# Substitutions in a minibinder against acyl carrier protein

The target was acyl carrier protein from Sphingobacteriaceae.

Target sequence: MELDQFVEKFAAQFEDTEMGNIHKDVNFKLLDTWDSLTAFSIQMMIEDDYNVKILPQDFKSVGTVEELFALVESKIV

Starting binder sequence: GYLTPDKLAELKRIFREVRAVLARISGDPEARELRRLVERFIRADAISKAEAKRLIRRIKRAFRRHPPEAEEYYSYYQ

Predicted structure:
């Protein structure tokens, strides 16, 4: 499933000890490890793997990983 | 591949903040090495995506070892 692949790629931007806590319905901005470096890494992954540019304001509009993926999908077409 | 100019500029802004946090960490050889690397990255004209990802991972690991020094760095937006 495309969402499952996105969740895996998203979780890979976190440390191994945090990856098990990353699921489709997790509010990623509430994670203790959410910071500017992680946000930057996720923006790079999205641009590389989905060819979509995500802006800082786009991150403010979503709370969960599945919501972020829906936003990314909306920008492909 | 390499970071685009706008991504490079953004990472340099982040790394200037990271540099300040690393400077407050003592007794950690890895944090000292990361400080030197971050200084080099801030001055670089080109940085590969692979190098950036590797350095970011190492920095986050160091910050997790030093929560008091890293506390002000954590932000809602990140």
């Amino acid at each position: 499933m495309e969402l499952d692949q996105f969740v895996e790629k998203f979780a890979a931007q976190f440390e191994d000890t945090e990856m098990g806590n990353i699921h489709k319905d997790v509010n990623f901005k509430l994670l203790d490890t959410w910071d500017s470096l992680t946000a930057f890494s996720i923006q790079m992954m999205i641009e590389d793997d989905y060819n979509v540019k995500i802006l800082p304001q786009d991150f403010k509009s979503v709370g969960t990983v599945e919501e972020l993926f829906a936003l990314v999908e909306s920008k492909i077409v | 591949g390499y970071l685009t100019p706008d991504k490079l500029a953004e990472l340099k802004r982040i790394f200037r903040e990271v540099r300040a946090v690393l400077a407050r960490i003592s007794g950690d050889p890895e944090a000292r090495e990361l400080r030197r690397l971050v200084e080099r990255f801030i001055r670089a004209d080109a940085i590969s995506k692979a190098e950036a990802k590797r350095l970011i991972r190492r920095i986050k690991r160091a910050f997790r070892r030093h929560p008091p020094e890293a506390e002000e760095y954590y932000s809602y937006y990140q």

All structures and binding outcomes here were computed, with no measurements behind them.

## 1. I56L, Y76M, Q78E

The first step made I56L, Y76M and Q78E in the binder. I56, on helix 3, lay against target L37 and F40. In the tail, Y76 had no regular partner and Q78 grazed target W34.

Computed binding went down sharply, and the starting sequence remained the working design. The variant could not be placed reliably on the target, so no contacts were available to show which substitution was responsible.

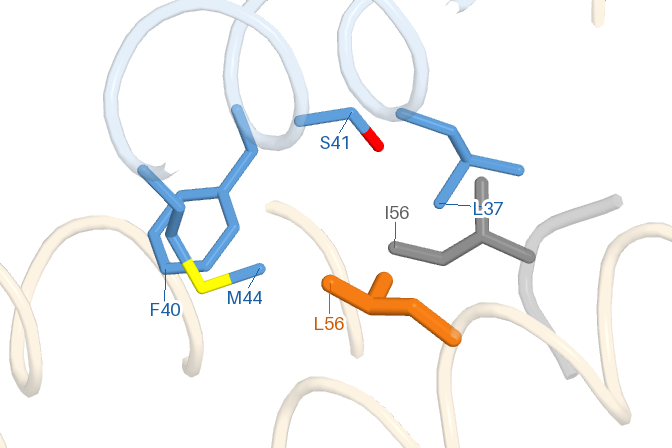
Binder I56L, with the old side chain in gray, the new one in orange and target L37, F40, S41 and M44 in blue. Throughout, dashed lines are the polar contacts of just the one model drawn; some don't hold up in repeat predictions, and the text doesn't count them.

## 2. L11M, V18I, R57H

This step combined L11M and V18I on binder helix 1 with R57H on helix 3. L11 had rested on target F40 and V18 on target L37, while R57 only just reached target E15.

Predicted affinity was lower, and the set was dropped. M11 still met target F40 and H57 hydrogen-bonded to target E15, but I18 hardly reached target L37. Binder Y73 also lost target L37, and binder R64 lost its hydrogen bond to target T17. Poorer coverage of that leucine may have outweighed the new bond.

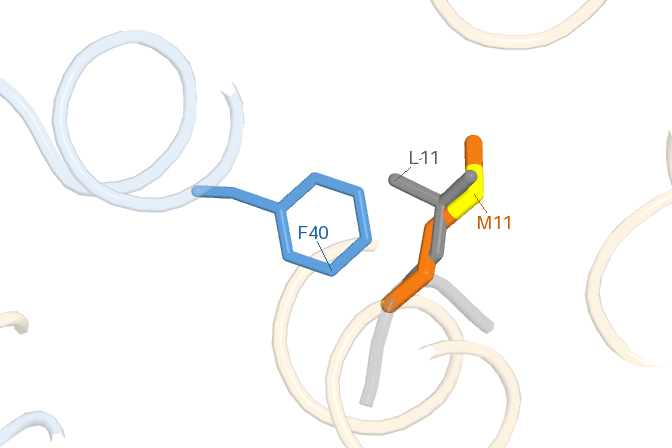
Binder L11M beside target F40.

## 3. L3I, E10R, V18M

The binder received L3I, E10R and V18M. L3, in the opening loop, and E10, on helix 1, had both contacted target F40, and V18 had contacted target L37.

The variant was far inferior by the score and was discarded. Its position on the target was uncertain. All three substitutions altered residues facing hydrophobic side chains, so disturbed packing was plausible, but none could be blamed individually.

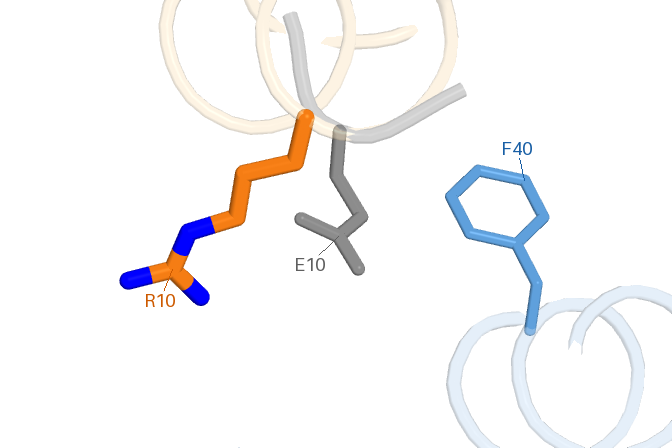
Binder E10R near target F40, with the variant laid onto the earlier design's pose.

## 4. K7L, K60R, Q78N

Binder substitutions K7L, K60R and Q78N came together. K7, on helix 1, had touched target F40 and formed a salt bridge with target E47. K60, on helix 3, had touched target L37 and hydrogen-bonded to target T38, and Q78 had brushed target W34.

The modelled interaction got stronger, and this became the working design. L7 gave up the salt bridge but nestled against target F40, Q43, M44 and E47. R60 kept the lysine's contacts, lay against target T38 and added a hydrogen bond to the backbone of target Q13. N78 skimmed target K60. Elsewhere, binder K49 gained target M44, while binder R64 lost its bond to target T17.

Leucine probably suited the nonpolar surface, and arginine's guanidinium group could donate hydrogen bonds in more directions than lysine. Their separate contributions were not resolved.

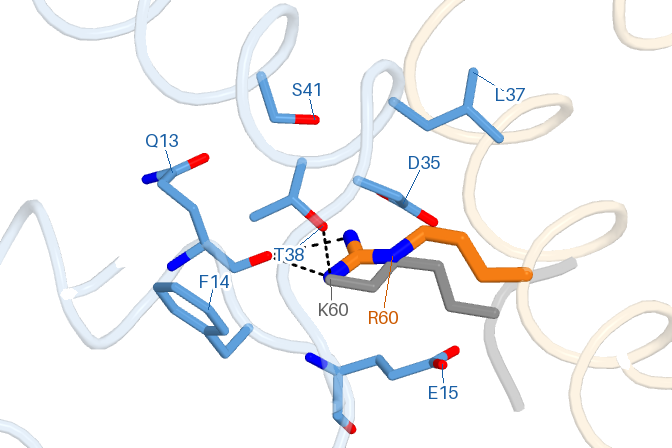
Binder K60R with target residues including Q13, L37 and T38.

## 5. Y77F

Y77F removed the hydroxyl from a tyrosine in the binder's tail that had leaned on target F59.

Computed binding went down, so tyrosine stayed. F77 met target S36 instead, and binder F15 lost contact with target L37. Since the hydroxyl was the only chemical difference, it probably helped to position the ring.

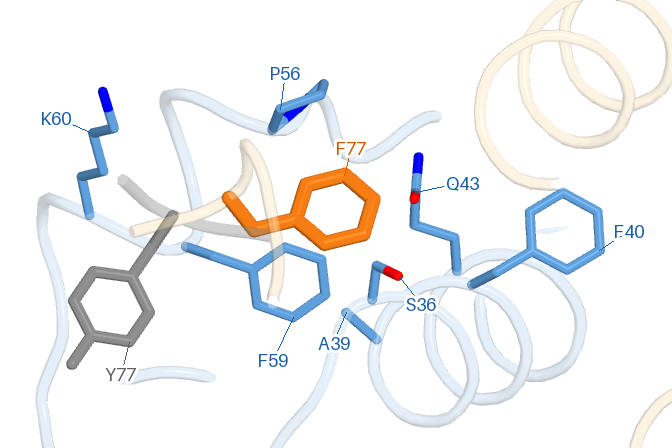
Binder Y77F with target residues including S36, Q43 and F59.

## 6. R54E

R54E reversed a charge on binder helix 3, where the arginine had no lasting contact with the target.

Predicted affinity was about the same, and R54 was retained. The glutamate found no partner either, which probably explained the tolerance. A new hydrogen bond from binder E10 to target Q43 brought no evident benefit.

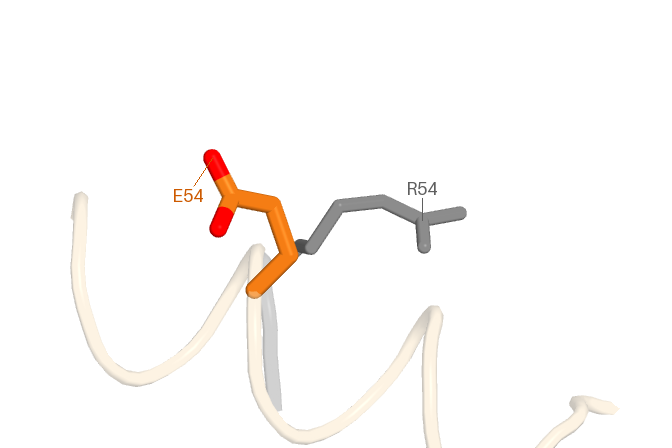
Binder R54E, with no target residue close enough to draw.

## 7. T4S

T4S took a methyl group from a threonine in the binder's opening loop, which had lightly touched target E47.

The variant was level with the working design by the score and was not adopted. S4 hydrogen-bonded to target E47, and binder E10 reached target P56. A hydrogen bond from a loop may have gained little over bonding to water.

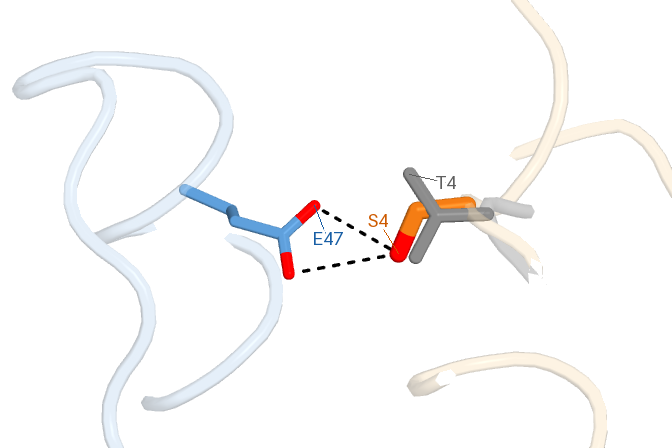
Binder T4S beside target E47.

## 8. L3Y, R60N, Y76V

This step introduced L3Y, R60N and Y76V. Binder L3 had contacted target F40 and M44, and binder Y76 had contacted target P56. Binder R60 had lain along target L37 and T38, hydrogen-bonding to the latter and to the backbone of target Q13.

The modelled interaction got much weaker, and nothing was kept. Y3 held the same partners, but N60 had neither hydrogen bond and only grazed target D35 and L37. V76 made faint contacts with target S36, P56 and K60. Binder L7 lost target M44 and binder I56 lost target F40, although binder S75 gained target D35. Asparagine was probably too short to replace arginine, though the other substitutions may have contributed.

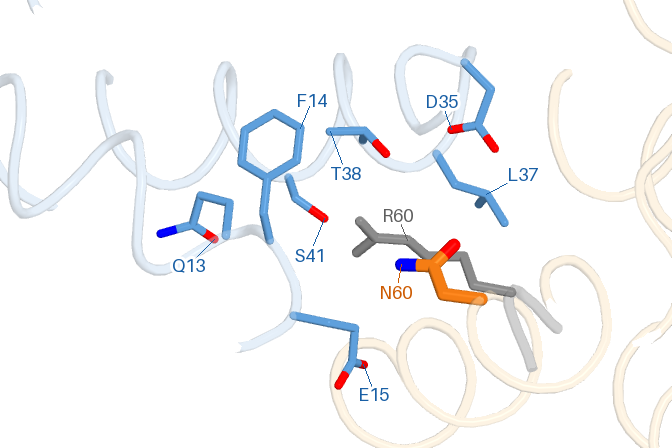
Binder R60N with target residues including Q13, D35, L37 and T38.

## 9. R60P

R60P changed only the binder arginine that linked target Q13, L37 and T38.

Predicted affinity was lower, and arginine remained. P60 lost those contacts and merely brushed target E15. Binder V18 came away from target L37, while binder Y74 gained target D35. Proline could not donate the missing hydrogen bonds and may also have strained helix 3, either of which could have caused the decline.

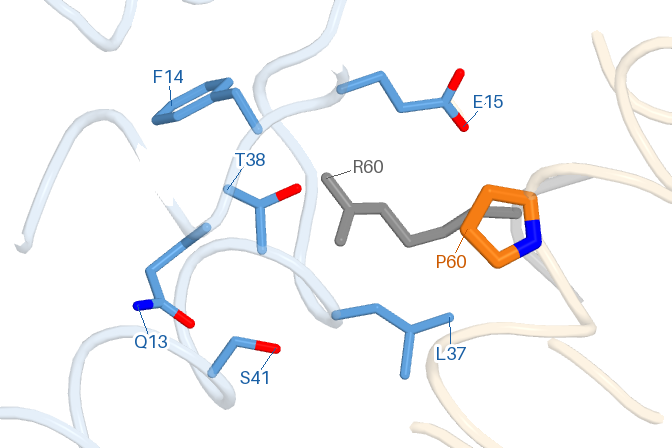
Binder R60P with target residues including Q13, E15, L37 and T38.

## 10. E10V, I14L, A62F

E10V and I14L on binder helix 1 were combined with A62F on helix 3. E10 had touched target F40, I14 had touched target S36, L37 and F40, and A62 had no consistent partner.

Computed binding went up, and all three entered the working design. V10 and L14 kept their predecessors' partners, and F62 stayed off the interface. Binder R57 now lay against target E15 in a salt bridge, and binder R64 contacted target T17. Valine may have been a better neighbor for the target's phenyl ring than a charged glutamate, and leucine may have fitted more comfortably, but neither effect was isolated.

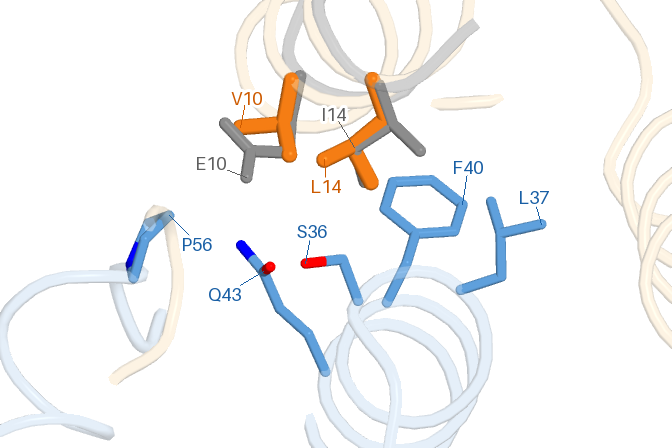
Binder I14L and E10V with target S36, L37, F40, Q43 and P56.

## 11. I25V

I25V shortened a binder loop residue that made no sustained contact with the target.

The modelled interaction was essentially unchanged, and I25 stayed. Valine did not engage the target either, so the missing carbon probably mattered little to the interface.

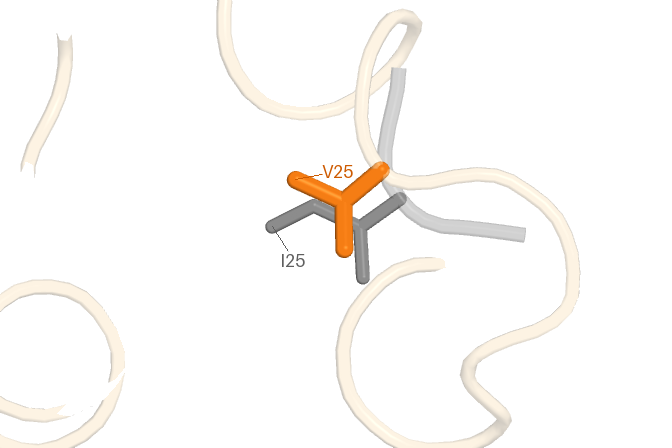
Binder I25V, with no target residue near enough to show.

## 12. Y74K

Y74K put a flexible, charged side chain on binder helix 4, where tyrosine had rested against target W34 and D35.

Computed binding held roughly steady, and the working design kept Y74. K74 made only glancing contact with target W34 and S36. The ring's contacts therefore seemed to contribute little.

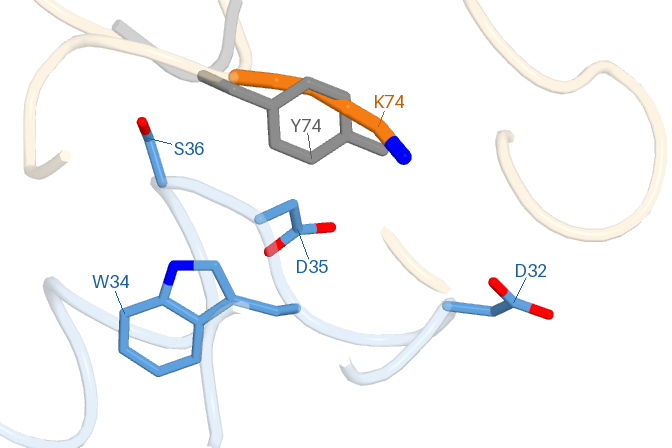
Binder Y74K with target D32, W34, D35 and S36.

## 13. I59E, Y73I, Y77F

The binder received I59E, Y73I and Y77F. I59, on helix 3, had touched target L37. Y73, on helix 4, had covered target D35 and L37, hydrogen-bonding to the aspartate and, through its backbone, to target S36. Y77 by now lay among target S36, A39, P56 and F59 and hydrogen-bonded to target Q43.

Predicted affinity was far lower, and the variant was set aside. E59 scarcely reached target L37. I73 kept target S36 and L37 but lost target D35, and F77 kept its neighbors but lost the hydrogen bond. Binder F15, K49 and R57 lost packing against target L37, M44 and E15, respectively, although the backbone of binder Y74 gained a bond to target S36. A charge beside a hydrophobic residue and the loss of both tyrosine hydroxyls were all plausible causes.

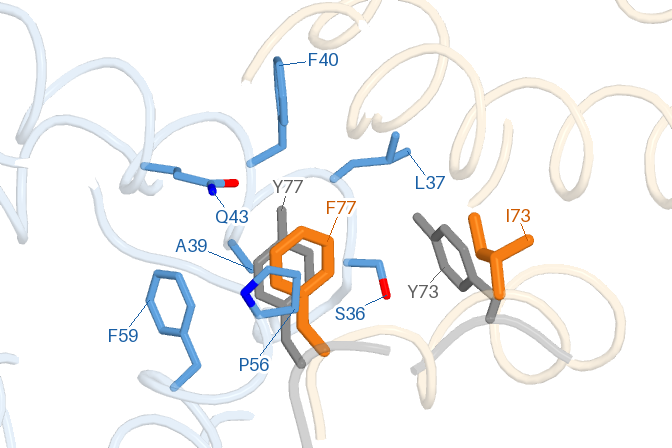
Binder Y77F and Y73I with target residues including S36, L37, Q43 and F59.

## 14. R57M, Y73L, Y77R

This step made R57M, Y73L and Y77R in the binder. R57 had formed the salt bridge with target E15, Y73 had engaged target D35, S36 and L37, and Y77 had occupied the site lined by target S36, A39, Q43, P56 and F59.

By the score the result was greatly inferior, and the working design stood. M57 only skimmed target Q13 and E15, L73 was left with backbone hydrogen bonds to target S36, and R77 moved to target W34. Binder S75 and Y76 picked up target S36, and Y76 also met target A39. Binder L7, F15 and R64 lost target M44, L37 and T17, respectively. The tail appeared to have shifted without its two rings, and the lost salt bridge may have added to the cost.

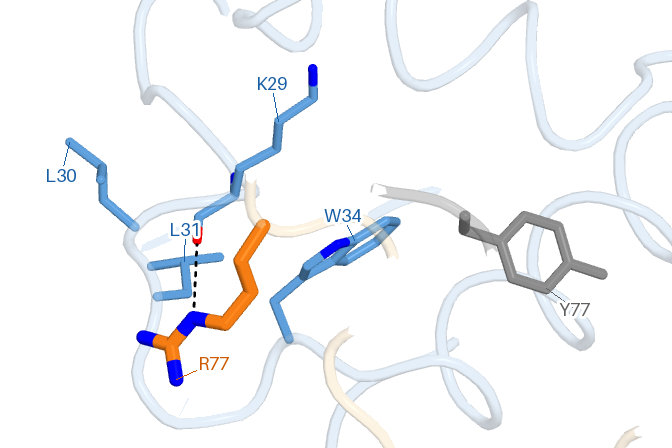
Binder Y77R near target K29, L30, L31 and W34, with the old binder laid onto the new pose.

## 15. R65K

R65K exchanged one positive residue for another on binder helix 3, at a position with no regular target partner.

There was no appreciable change in predicted affinity, and R65 was kept. Lysine preserved the charge and likewise stayed off the target, which probably accounted for the result.

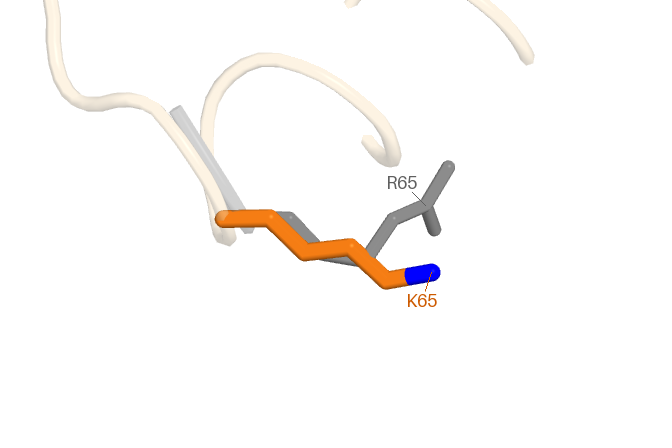
Binder R65K, with no target residue close enough to appear.

## 16. R60Y, S75L, Y77F

Binder substitutions R60Y, S75L and Y77F were tried together. R60 had bridged target Q13, L37 and T38, and S75 had grazed target K60. Y77 had contacted target S36, A39, P56 and F59 while bonding to target Q43.

Computed binding went down steeply, and none was carried forward. No dependable arrangement of the complex emerged. The earlier single substitutions at binder positions 60 and 77 made those the likelier causes, though S75L could not be excluded.

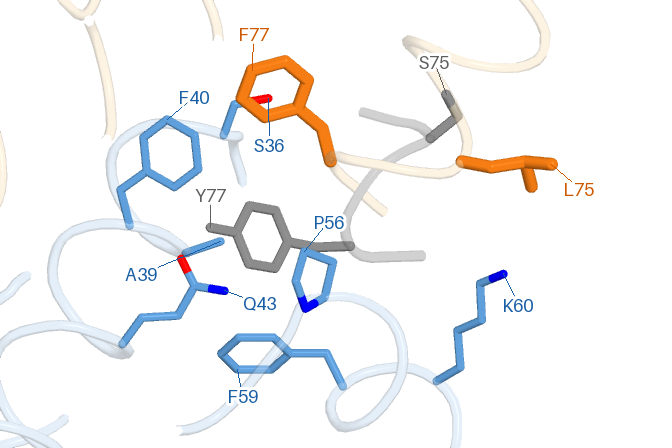
Binder Y77F and S75L with target residues including Q43, P56, F59 and K60.

## 17. L11Q, L14M, Y77M

L11Q and L14M on binder helix 1 accompanied Y77M in the tail. Both leucines had contacted target F40, and L14 also met target S36 and L37. Y77 had filled its site beside target Q43, P56 and F59.

The modelled interaction got far weaker, and the variant was dropped. Its placement was too uncertain to assign contacts. A polar glutamine beside the target's phenyl ring may have been costly, as may the removal of the tyrosine.

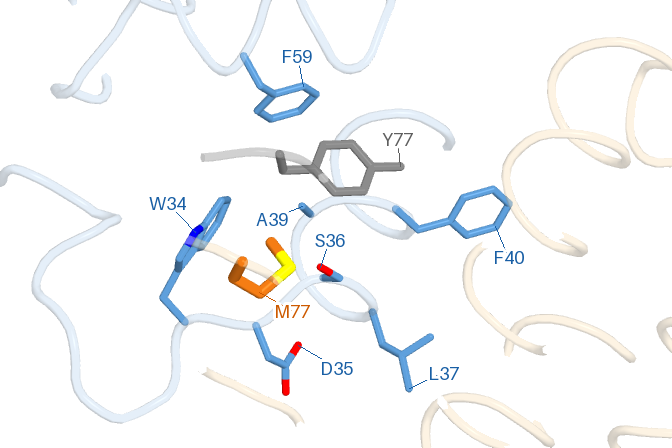
Binder Y77M near target residues including S36, A39 and F59, with the variant laid onto the earlier design's pose.

## 18. V21L

V21L enlarged a hydrophobic residue on binder helix 1 that had no persistent contact with the target.

Predicted affinity was higher, and L21 joined the working design. The leucine did not engage the target itself. Elsewhere, binder Y73 gained a backbone-to-backbone hydrogen bond with target S36, the backbone of binder Y76 bonded to the same serine, and binder Y77 settled against target Q43. Altered packing within the binder may have seated the tail better, but the contacts did not show how.

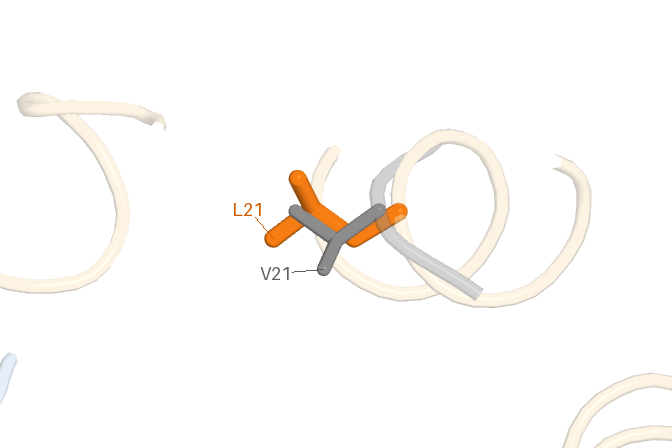
Binder V21L, with no target residue near enough to draw.

## The final design

The best design came from step 18 and carried K7L, E10V, I14L, V21L, K60R, A62F and Q78N. It was far superior to the start by the score, and its interface was predicted with confidence.

Final binder sequence: GYLTPDLLAVLKRLFREVRALLARISGDPEARELRRLVERFIRADAISKAEAKRLIRRIRRFFRRHPPEAEEYYSYYN

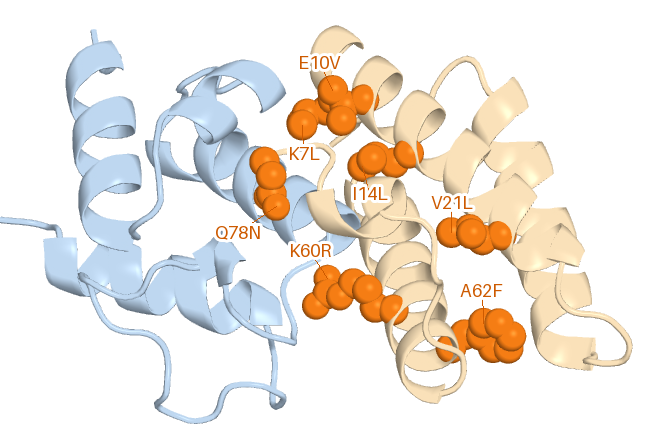
The whole final complex, with the target in pale blue, the binder in pale orange and side chains that differ from the start as orange spheres.

## What the predictions favored

The predictions favored a hydrophobic cover over target L37 and F40. Binder L3, L7, V10 and L11 met the phenylalanine, binder F15 and I59 met the leucine, and binder L14 and I56 touched both. Aliphatic residues replaced charges at binder positions 7 and 10 in two of the improvements, each time alongside other substitutions.

Around that patch, the favored side chains combined packing with hydrogen bonding. Binder position 60 did best with arginine, which reached both target T38 and the backbone of target Q13. Binder position 77 did best with tyrosine, its ring against target A39, P56 and F59 and its hydroxyl available to target Q43. Single substitutions supported both preferences. The evidence for binder Y73 at target D35 and S36, and for the salt bridge from binder R57 to target E15, came only from combined changes.

Binder positions 4, 25, 54, 65 and 74 tolerated the replacements tried, while position 21 favored leucine over valine without contacting the target. The predictions argued against replacing binder R60, Y73 or Y77, and went against every combination that introduced a charged or polar side chain at binder position 10, 11 or 59, beside target L37 or F40.